Researcher: Which surface of the target does this minibinder cover? The target is a bacterial CdiA-CT RNase A domain-containing protein from Actinomycetes.

Target sequence: MDRYDRLGDEPPRFTIAGNDRAHGDIGAHTIDRHSPDIPLPRDPGAKTVEGRIYGDTGWDRPESWSYRWTDPSVMNRTVRDYVRDNWEAIRSDLAMFDTHEGRFDARHRVGEGYYNSGMYGAGPRAARYAETSFVVVRIKVVPGSDPPQPFIVTAFPSGLL

Starting binder: PIELSEERIEKIRMFARRLVPDITEEEIERVIEIFEEHGIDPDDEDDLFEIVVNVIEYVRVNR

Computed backbone of the complex, before any changes:
């Protein structure tokens, strides 16, 4: 059986939390960076969504955007629906490249957070609040798995205008 | 500042086009300029992907 066939006709079943628990050791990090439980407003001594713009406590580096999912139900349903609705394309990408990258419009609000309207580099950064209906996903195959096992590296609300 | 390899530039271009199908060559050039200007060349491809998302959003907000 070729790799496309071994991925199977049925889209995988998952929760994001379960996916991240199972695959955190190989890079799954949706919850860590985009959980609806991460507080929004900046508090430099704590991990917050706004704090990511500045590289505050809990973040490895400052970023130009930082969004969280609005709630766990929206997060799980939105990503499951995407994977289900696009499984043939995702399956083809995984069979050929071991990876799938996509951006889609959920057509309703899924996330909220901040983008940097200030300087990109070392100069002053300026977080601005935004909401979004767009989602970015990256899906890979667990290395060495047979049959090939897909997992979600990340799935996050995005403001790619 | 750094100079990215052609392989890295091609991967950035690929991610950008998958994420934003209508992205212009001018926008991609600006993304690459930001990577080079700020010395961004991560070892991990998952980090590269997320940084590409970040930089595209920055470029589009500030165009």
């Amino acid at each position: 059986m070729d790799r496309y066939d071994r991925l199977g006709d049925e889209p995988p079943r998952f929760t994001i939390a379960g996916n991240d628990r199972a695959h955190g050791d190989i890079g799954a990090h949706t919850i860590d960076r985009h959980s609806p439980d991460i507080p929004l407003p900046r508090d430099p001594g704590a991990k917050t969504v706004e704090g990511r713009i500045y590289g505050d406590t809990g973040w490895d580096r400052p970023e130009s955007w930082s969004y969280r999912w609005t709630d766990p139900s929206v997060m799980n349903r939105t990503v499951r629906d995407y994977v289900r609705d696009n499984w043939e394309a995702i399956r083809s990408d995984l069979a050929m490249f071991d990876t799938h990258e996509g951006r889609f419009d959920a057509r309703h609000r899924v996330g909220e957070g901040y983008y940097n309207s200030g300087m990109y580099g070392a100069g002053p950064r300026a977080a601005r609040y935004a909401e979004t209906s767009f989602v970015v996903v990256r899906i890979k195959v667990v290395p060495g798995s047979d049959p090939p096992q897909p997992f979600i590296v990340t799935a996050f609300p995005s403001g790619l205008l | 500042p750094i100079e990215l390899s052609e392989e890295r530039i091609e991967k950035i271009r690929m991610f950008a086009r998958r994420l934003v199908p209508d992205i212009t060559e001018e926008e991609i050039e600006r993304v690459i300029e930001i990577f080079e200007e700020h010395g961004i060349d991560p070892d991990d491809e998952d980090d590269l992907f997320e940084i590409v998302v970040n930089v595209i959003e920055y470029v589009r907000v500030n165009r």

Modeller: It covers several strands and their neighbouring loops, mainly with its third helix. The target offers nonpolar side chains at W65, V136 and F156, positive charges at R33, R52, R138 and K140, and a loop tyrosine, Y120. All structures and binding outcomes here are computational predictions, not measurements, and would need experiments to confirm them.

Researcher: What does V53→L in the binder's third helix do?

Modeller: The design is expected to be a weaker binder than the parent sequence, meaning the best one so far. Valine rests against target W65, F156 and L160. Leucine keeps F156 but trades the others for V136, which binder L19 stops touching. Its shape may suit this patch less well.

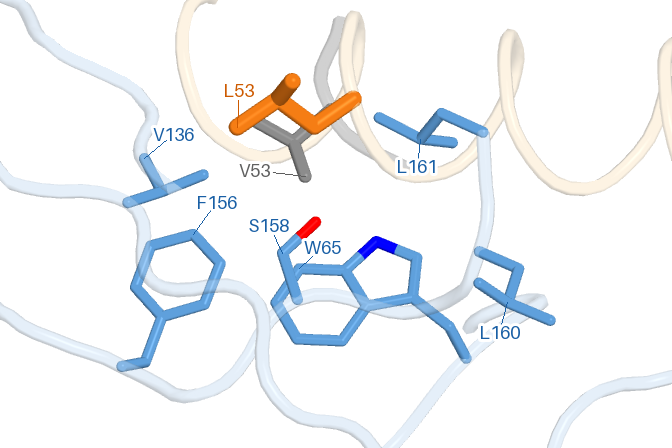
V53→L near target W65, V136, F156 and L160, with the old side chain gray, the new one orange and target residues blue. Only one of the repeated predictions is pictured each time, with dashes for its possible hydrogen bonds; the text goes by what most predictions agree on, which may be fewer bonds.

Researcher: And E45→M/E50→S, in the same helix?

Modeller: A much weaker binder is expected. Binder E45 forms a salt bridge with target R138, while E50 pairs with target R33 and R52 and hydrogen-bonds to H29. The variant cannot be placed reliably. Removing acids that face positive charges is a plausible cause, but the edits' effects cannot be separated.

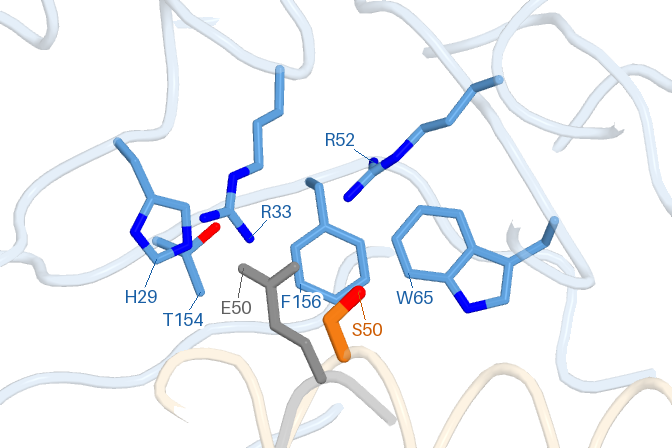
E50→S laid onto the parent's pose, near target H29, R33 and R52.

Researcher: What about E45→F alone?

Modeller: That is expected to be a weaker binder. The salt bridge to target R138 gives way to a glancing touch from the ring, which probably cannot make up for the lost charge attraction.

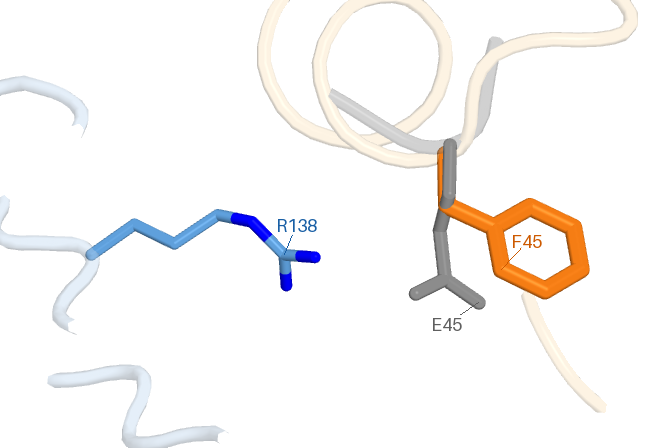
E45→F beside target R138.

Researcher: How does E57→R fare, further along that helix?

Modeller: It is expected to be a far weaker binder. The glutamate lies against target W65, Y67 and G159 and hydrogen-bonds to Y67. No dependable binding arrangement emerges with arginine, so I can only infer that its length or reversed charge fits poorly.

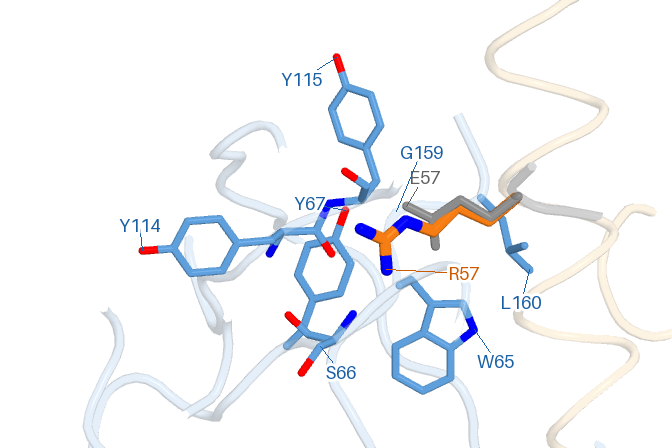
E57→R laid onto the parent's pose, near target W65, Y67 and G159.

Researcher: What happens with V55→W/N62→Q, also in the third helix?

Modeller: The design is expected to be a much weaker binder. Tryptophan touches target Y120 as valine does, while glutamine loses asparagine's faint contact with target N116 and S117. Binder E57 gains target L160, but binder I34, E50 and Y58 lose their close fit with target Y120, H29 and S64, respectively. The bulky ring may shift the interface, though neither edit is isolated.

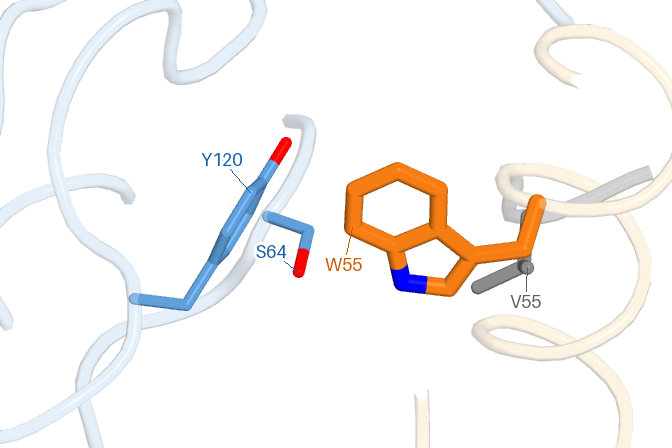
V55→W near target S64 and Y120, with the old binder laid onto the new pose.

Researcher: And F49→D?

Modeller: Here too, a much weaker binder is expected. From the third helix, F49 lies across target E101, V136 and R138. With aspartate, the binder's placement is uncertain. Losing the broad ring and putting an acid near E101 could both hurt.

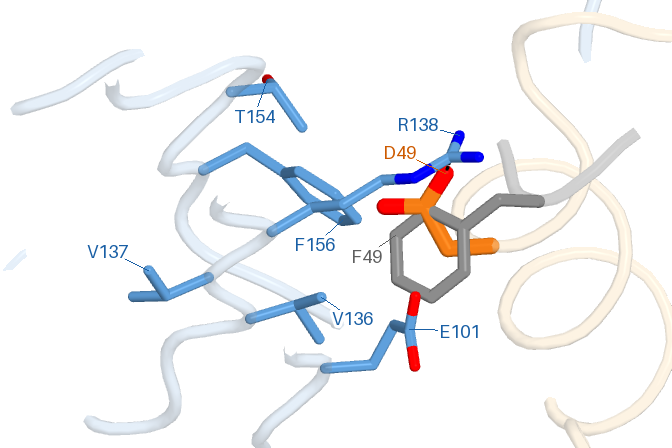
F49→D near target E101, V136 and R138.

Researcher: What does I40→V do in the loop before the third helix?

Modeller: It is expected to bind about as well as the parent sequence, which is retained. Isoleucine leans on target Y120, whereas the shorter valine only grazes it. Binder E50 also loses its snug contact with target H29, apparently at little cost.

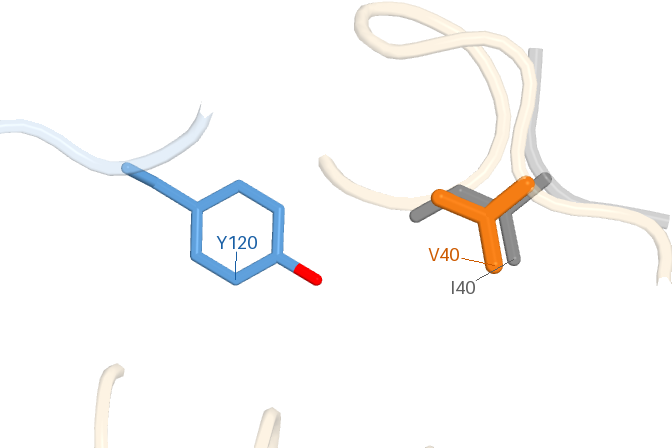
I40→V beside target Y120.

Researcher: And L19→H in the first helix?

Modeller: A far weaker binder is predicted. Leucine touches target V136 and L160, while histidine meets R103 instead. Binder E57 gains a salt bridge to R103, but binder I40, E50 and V53 lose packing against target Y120, H29 and F156, respectively. A polar ring seems a poor substitute at this nonpolar contact.

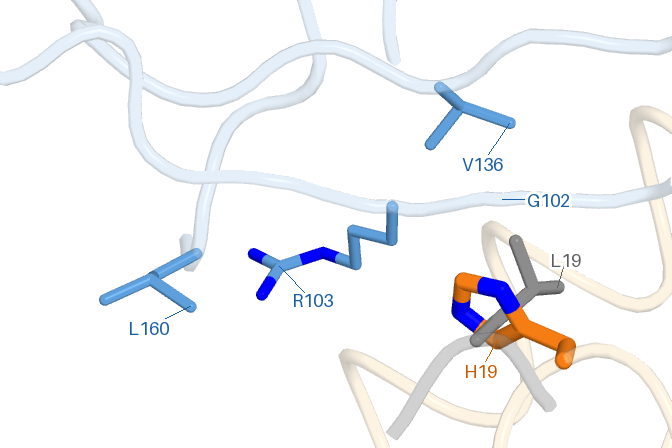
L19→H near target R103, V136 and L160.

Researcher: How about I40→T?

Modeller: It is expected to be an equally good binder, or nearly so, and the parent sequence stays. Threonine loses the contact with target Y120 and finds no lasting replacement. Together with the valine design, this suggests that contact contributes little.

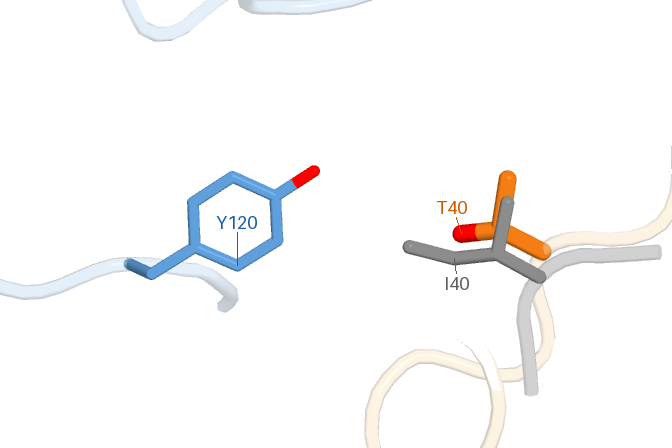
I40→T beside target Y120.

Researcher: What comes of D46→N/F49→Y in the third helix?

Modeller: The design is expected to be a much weaker binder. D46 forms salt bridges with target R138 and K140 and touches V153, beside F49's contacts with target E101, V136 and R138. The new contacts cannot be modelled with confidence. Neutralising the aspartate may be costly, but the added hydroxyl could also contribute.

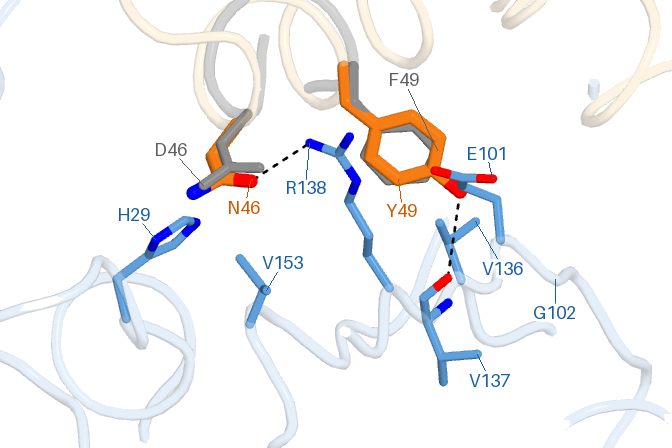
D46→N/F49→Y near target E101, V136, R138 and V153.

Researcher: And I51→K/N54→E, in the middle of that helix?

Modeller: This is expected to be a stronger binder, and it becomes the parent sequence. I51 hardly reaches target Y120, whereas lysine forms a salt bridge with target E63. Like N54, the new glutamate touches target E63 and W65 and hydrogen-bonds to the S64 backbone. It loses the hydrogen bond to E63 but adds others to target S64 and Y120. It also puts a negative charge near E63, which the lysine may offset. Neither edit can be credited alone.

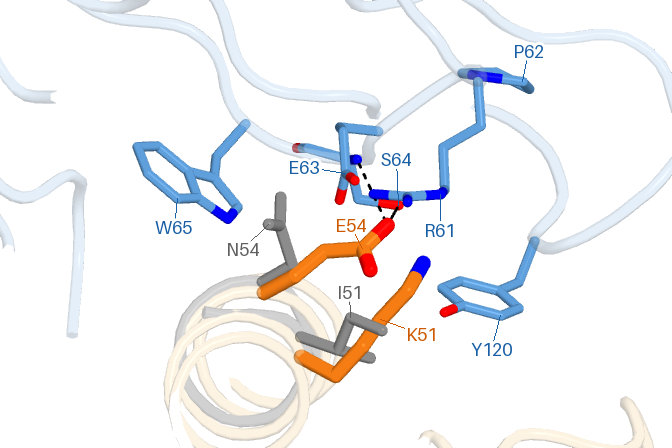
I51→K/N54→E near target E63, S64, W65 and Y120.

Researcher: On that parent sequence, what does D47→E do?

Modeller: A stronger binder is expected, so the edit is carried forward. The aspartate, early in the third helix, has no stable target partner. Glutamate forms a salt bridge with target R33, presumably thanks to its extra reach. Binder R60 also gains a hydrogen bond to the backbone of target L161.

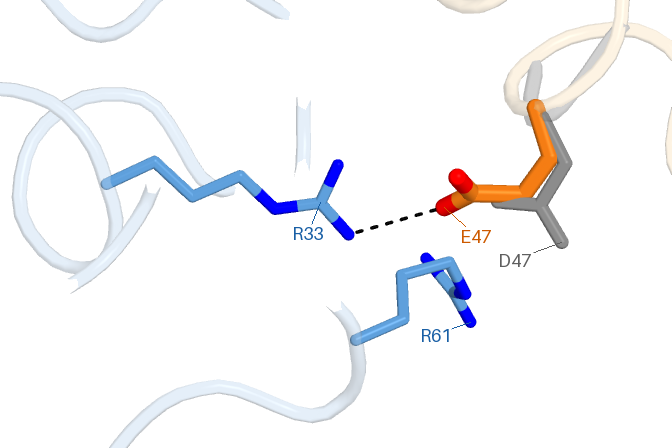
D47→E near target R33 and R61.

Researcher: What about R18→Y/E47→Y?

Modeller: That design is expected to be a much weaker binder. In the first helix, R18's salt bridge to target E101 dwindles to a marginal touch. At binder position 47, tyrosine lies against and hydrogen-bonds to target R61, giving up the salt bridge to R33. Lost charge pairing probably matters, though each edit's share is unknown.

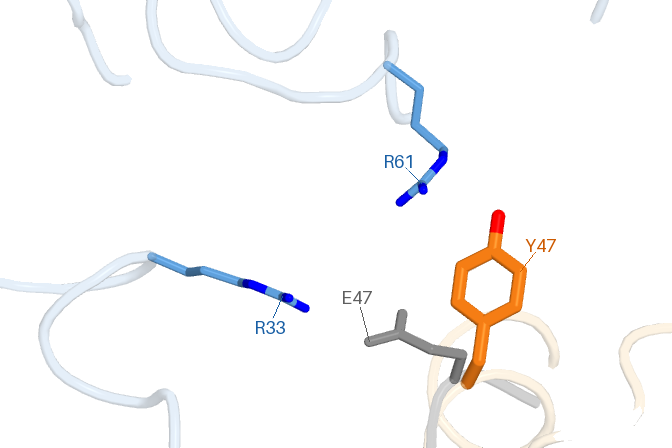
E47→Y near target R33 and R61.

Researcher: And D46→Y?

Modeller: The prediction is a far weaker binder. Tyrosine touches target G27, K140 and V153 and hydrogen-bonds to the I26 backbone, but the aspartate's salt bridges to R138 and K140 disappear. So do the links from binder E47 to target R33 and from binder R60 to the target L161 backbone. A new hydrogen bond between the binder's E45 backbone and target R138 apparently cannot compensate, suggesting that position 46 needs its charge.

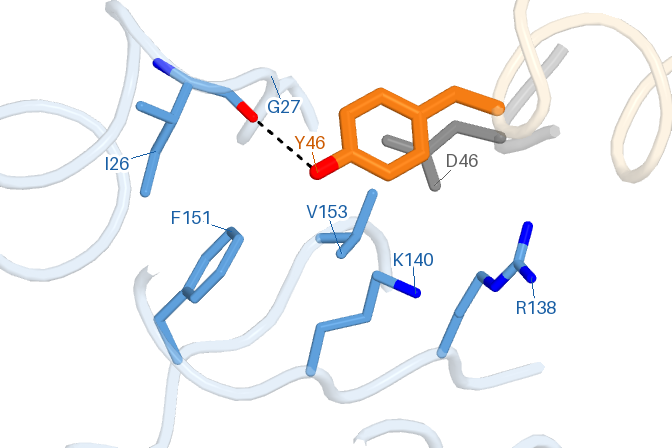
D46→Y near target I26, R138, K140 and V153.

Researcher: How does F49→Y do on its own?

Modeller: It is expected to be a weaker binder. Tyrosine keeps the contacts with target E101, V136 and R138 and adds a hydrogen bond to the V137 backbone, while binder D46 settles against R138. These contacts do not explain the decline.

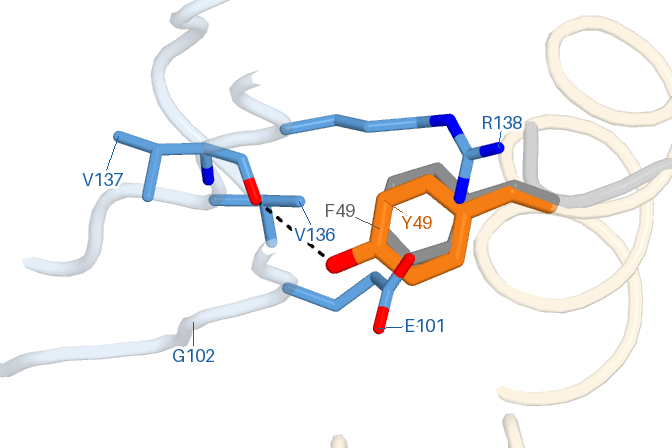
F49→Y near target E101, V136, V137 and R138.

Researcher: What follows from E47→D/E50→R?

Modeller: A much weaker binder is expected. Binder position 47 switches its salt bridge from target R33 to R61. At position 50, arginine hydrogen-bonds to target H29, H34 and T154, but replaces the attraction to R33 with a positive charge near R33 and R52. Binder R60 also loses its hydrogen bond to target L161. Repulsion is a likely cause, although the edits come together.

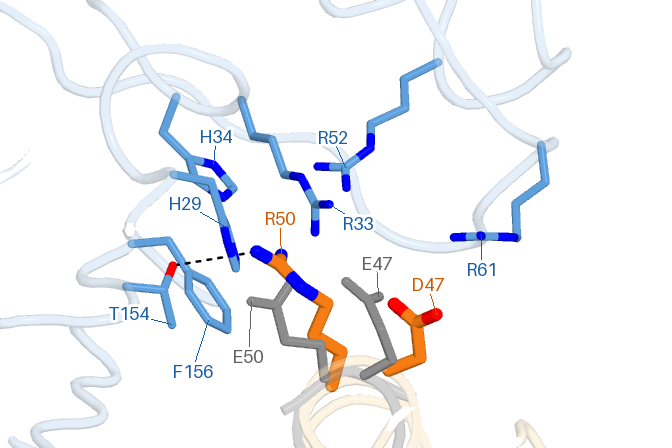
E47→D/E50→R near target H29, R33, R52 and R61.

Researcher: And V53→Y?

Modeller: It is expected to be a stronger binder and becomes the parent sequence. Valine here touches target W65, V136 and F156. Tyrosine keeps those, reaches S158 and L161, and hydrogen-bonds to S158 and the G159 backbone. Binder R18 gains packing against target E101, while binder E54 loses a hydrogen bond to target S64 and binder E57 leaves target W65. Given the leucine result, the benefit probably reflects the ring's shape and hydroxyl more than size alone.

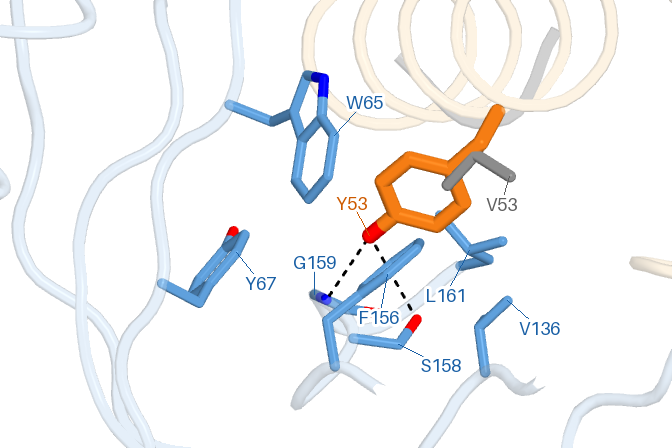
V53→Y near target W65, V136, F156, S158, G159 and L161.

Researcher: Which design is best overall?

Modeller: The one carrying D47→E/I51→K/V53→Y/N54→E. It is expected to be a much stronger binder than the starting design, and its interface is confidently modelled. In this complex, binder E47 pairs with target R61 instead of R33, and binder E45 no longer shows its salt bridge.

Final binder: PIELSEERIEKIRMFARRLVPDITEEEIERVIEIFEEHGIDPDDEDELFEKVYEVIEYVRVNR

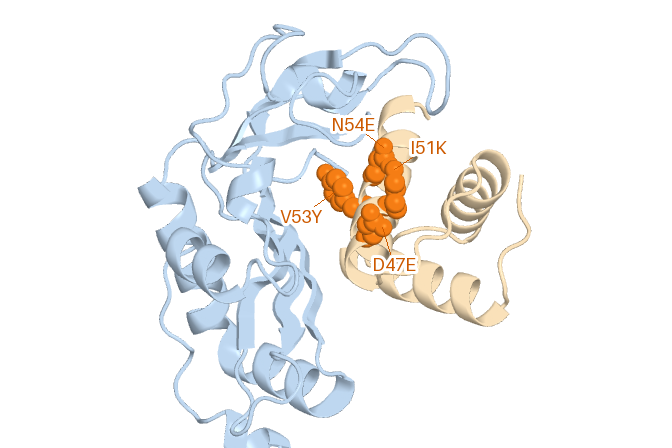
The whole final complex, with the target pale blue, the binder pale orange and the side chains of D47→E/I51→K/V53→Y/N54→E as orange spheres.

Researcher: So what does this target want from a binder?

Modeller: The predictions favor a helix with aromatic residues over the target's strands: phenylalanine at binder position 49 and tyrosine at 53, supported by leucine at 19. They favor acids facing the target's basic residues, with aspartate at 46 against R138 and K140, and glutamates at 47 and 50 near R33 and R61. Binder K51 and E54 are favored as a pair around target E63, as is E57 beside target Y67. Binder position 40 tolerates valine or threonine.

They argue against removing the binder's acids at 45, 46 or 50, placing arginine at 50 or 57, or using histidine at 19, aspartate or tyrosine at 49, or leucine at 53. Tryptophan at 55 and tyrosine at 18 are also suspect, though, like the edits at 50, they appear only in paired designs. Above all, the predictions favor adding salt bridges and hydrogen bonds while keeping the existing charge pairs and nonpolar contacts, and even then a gain is not assured.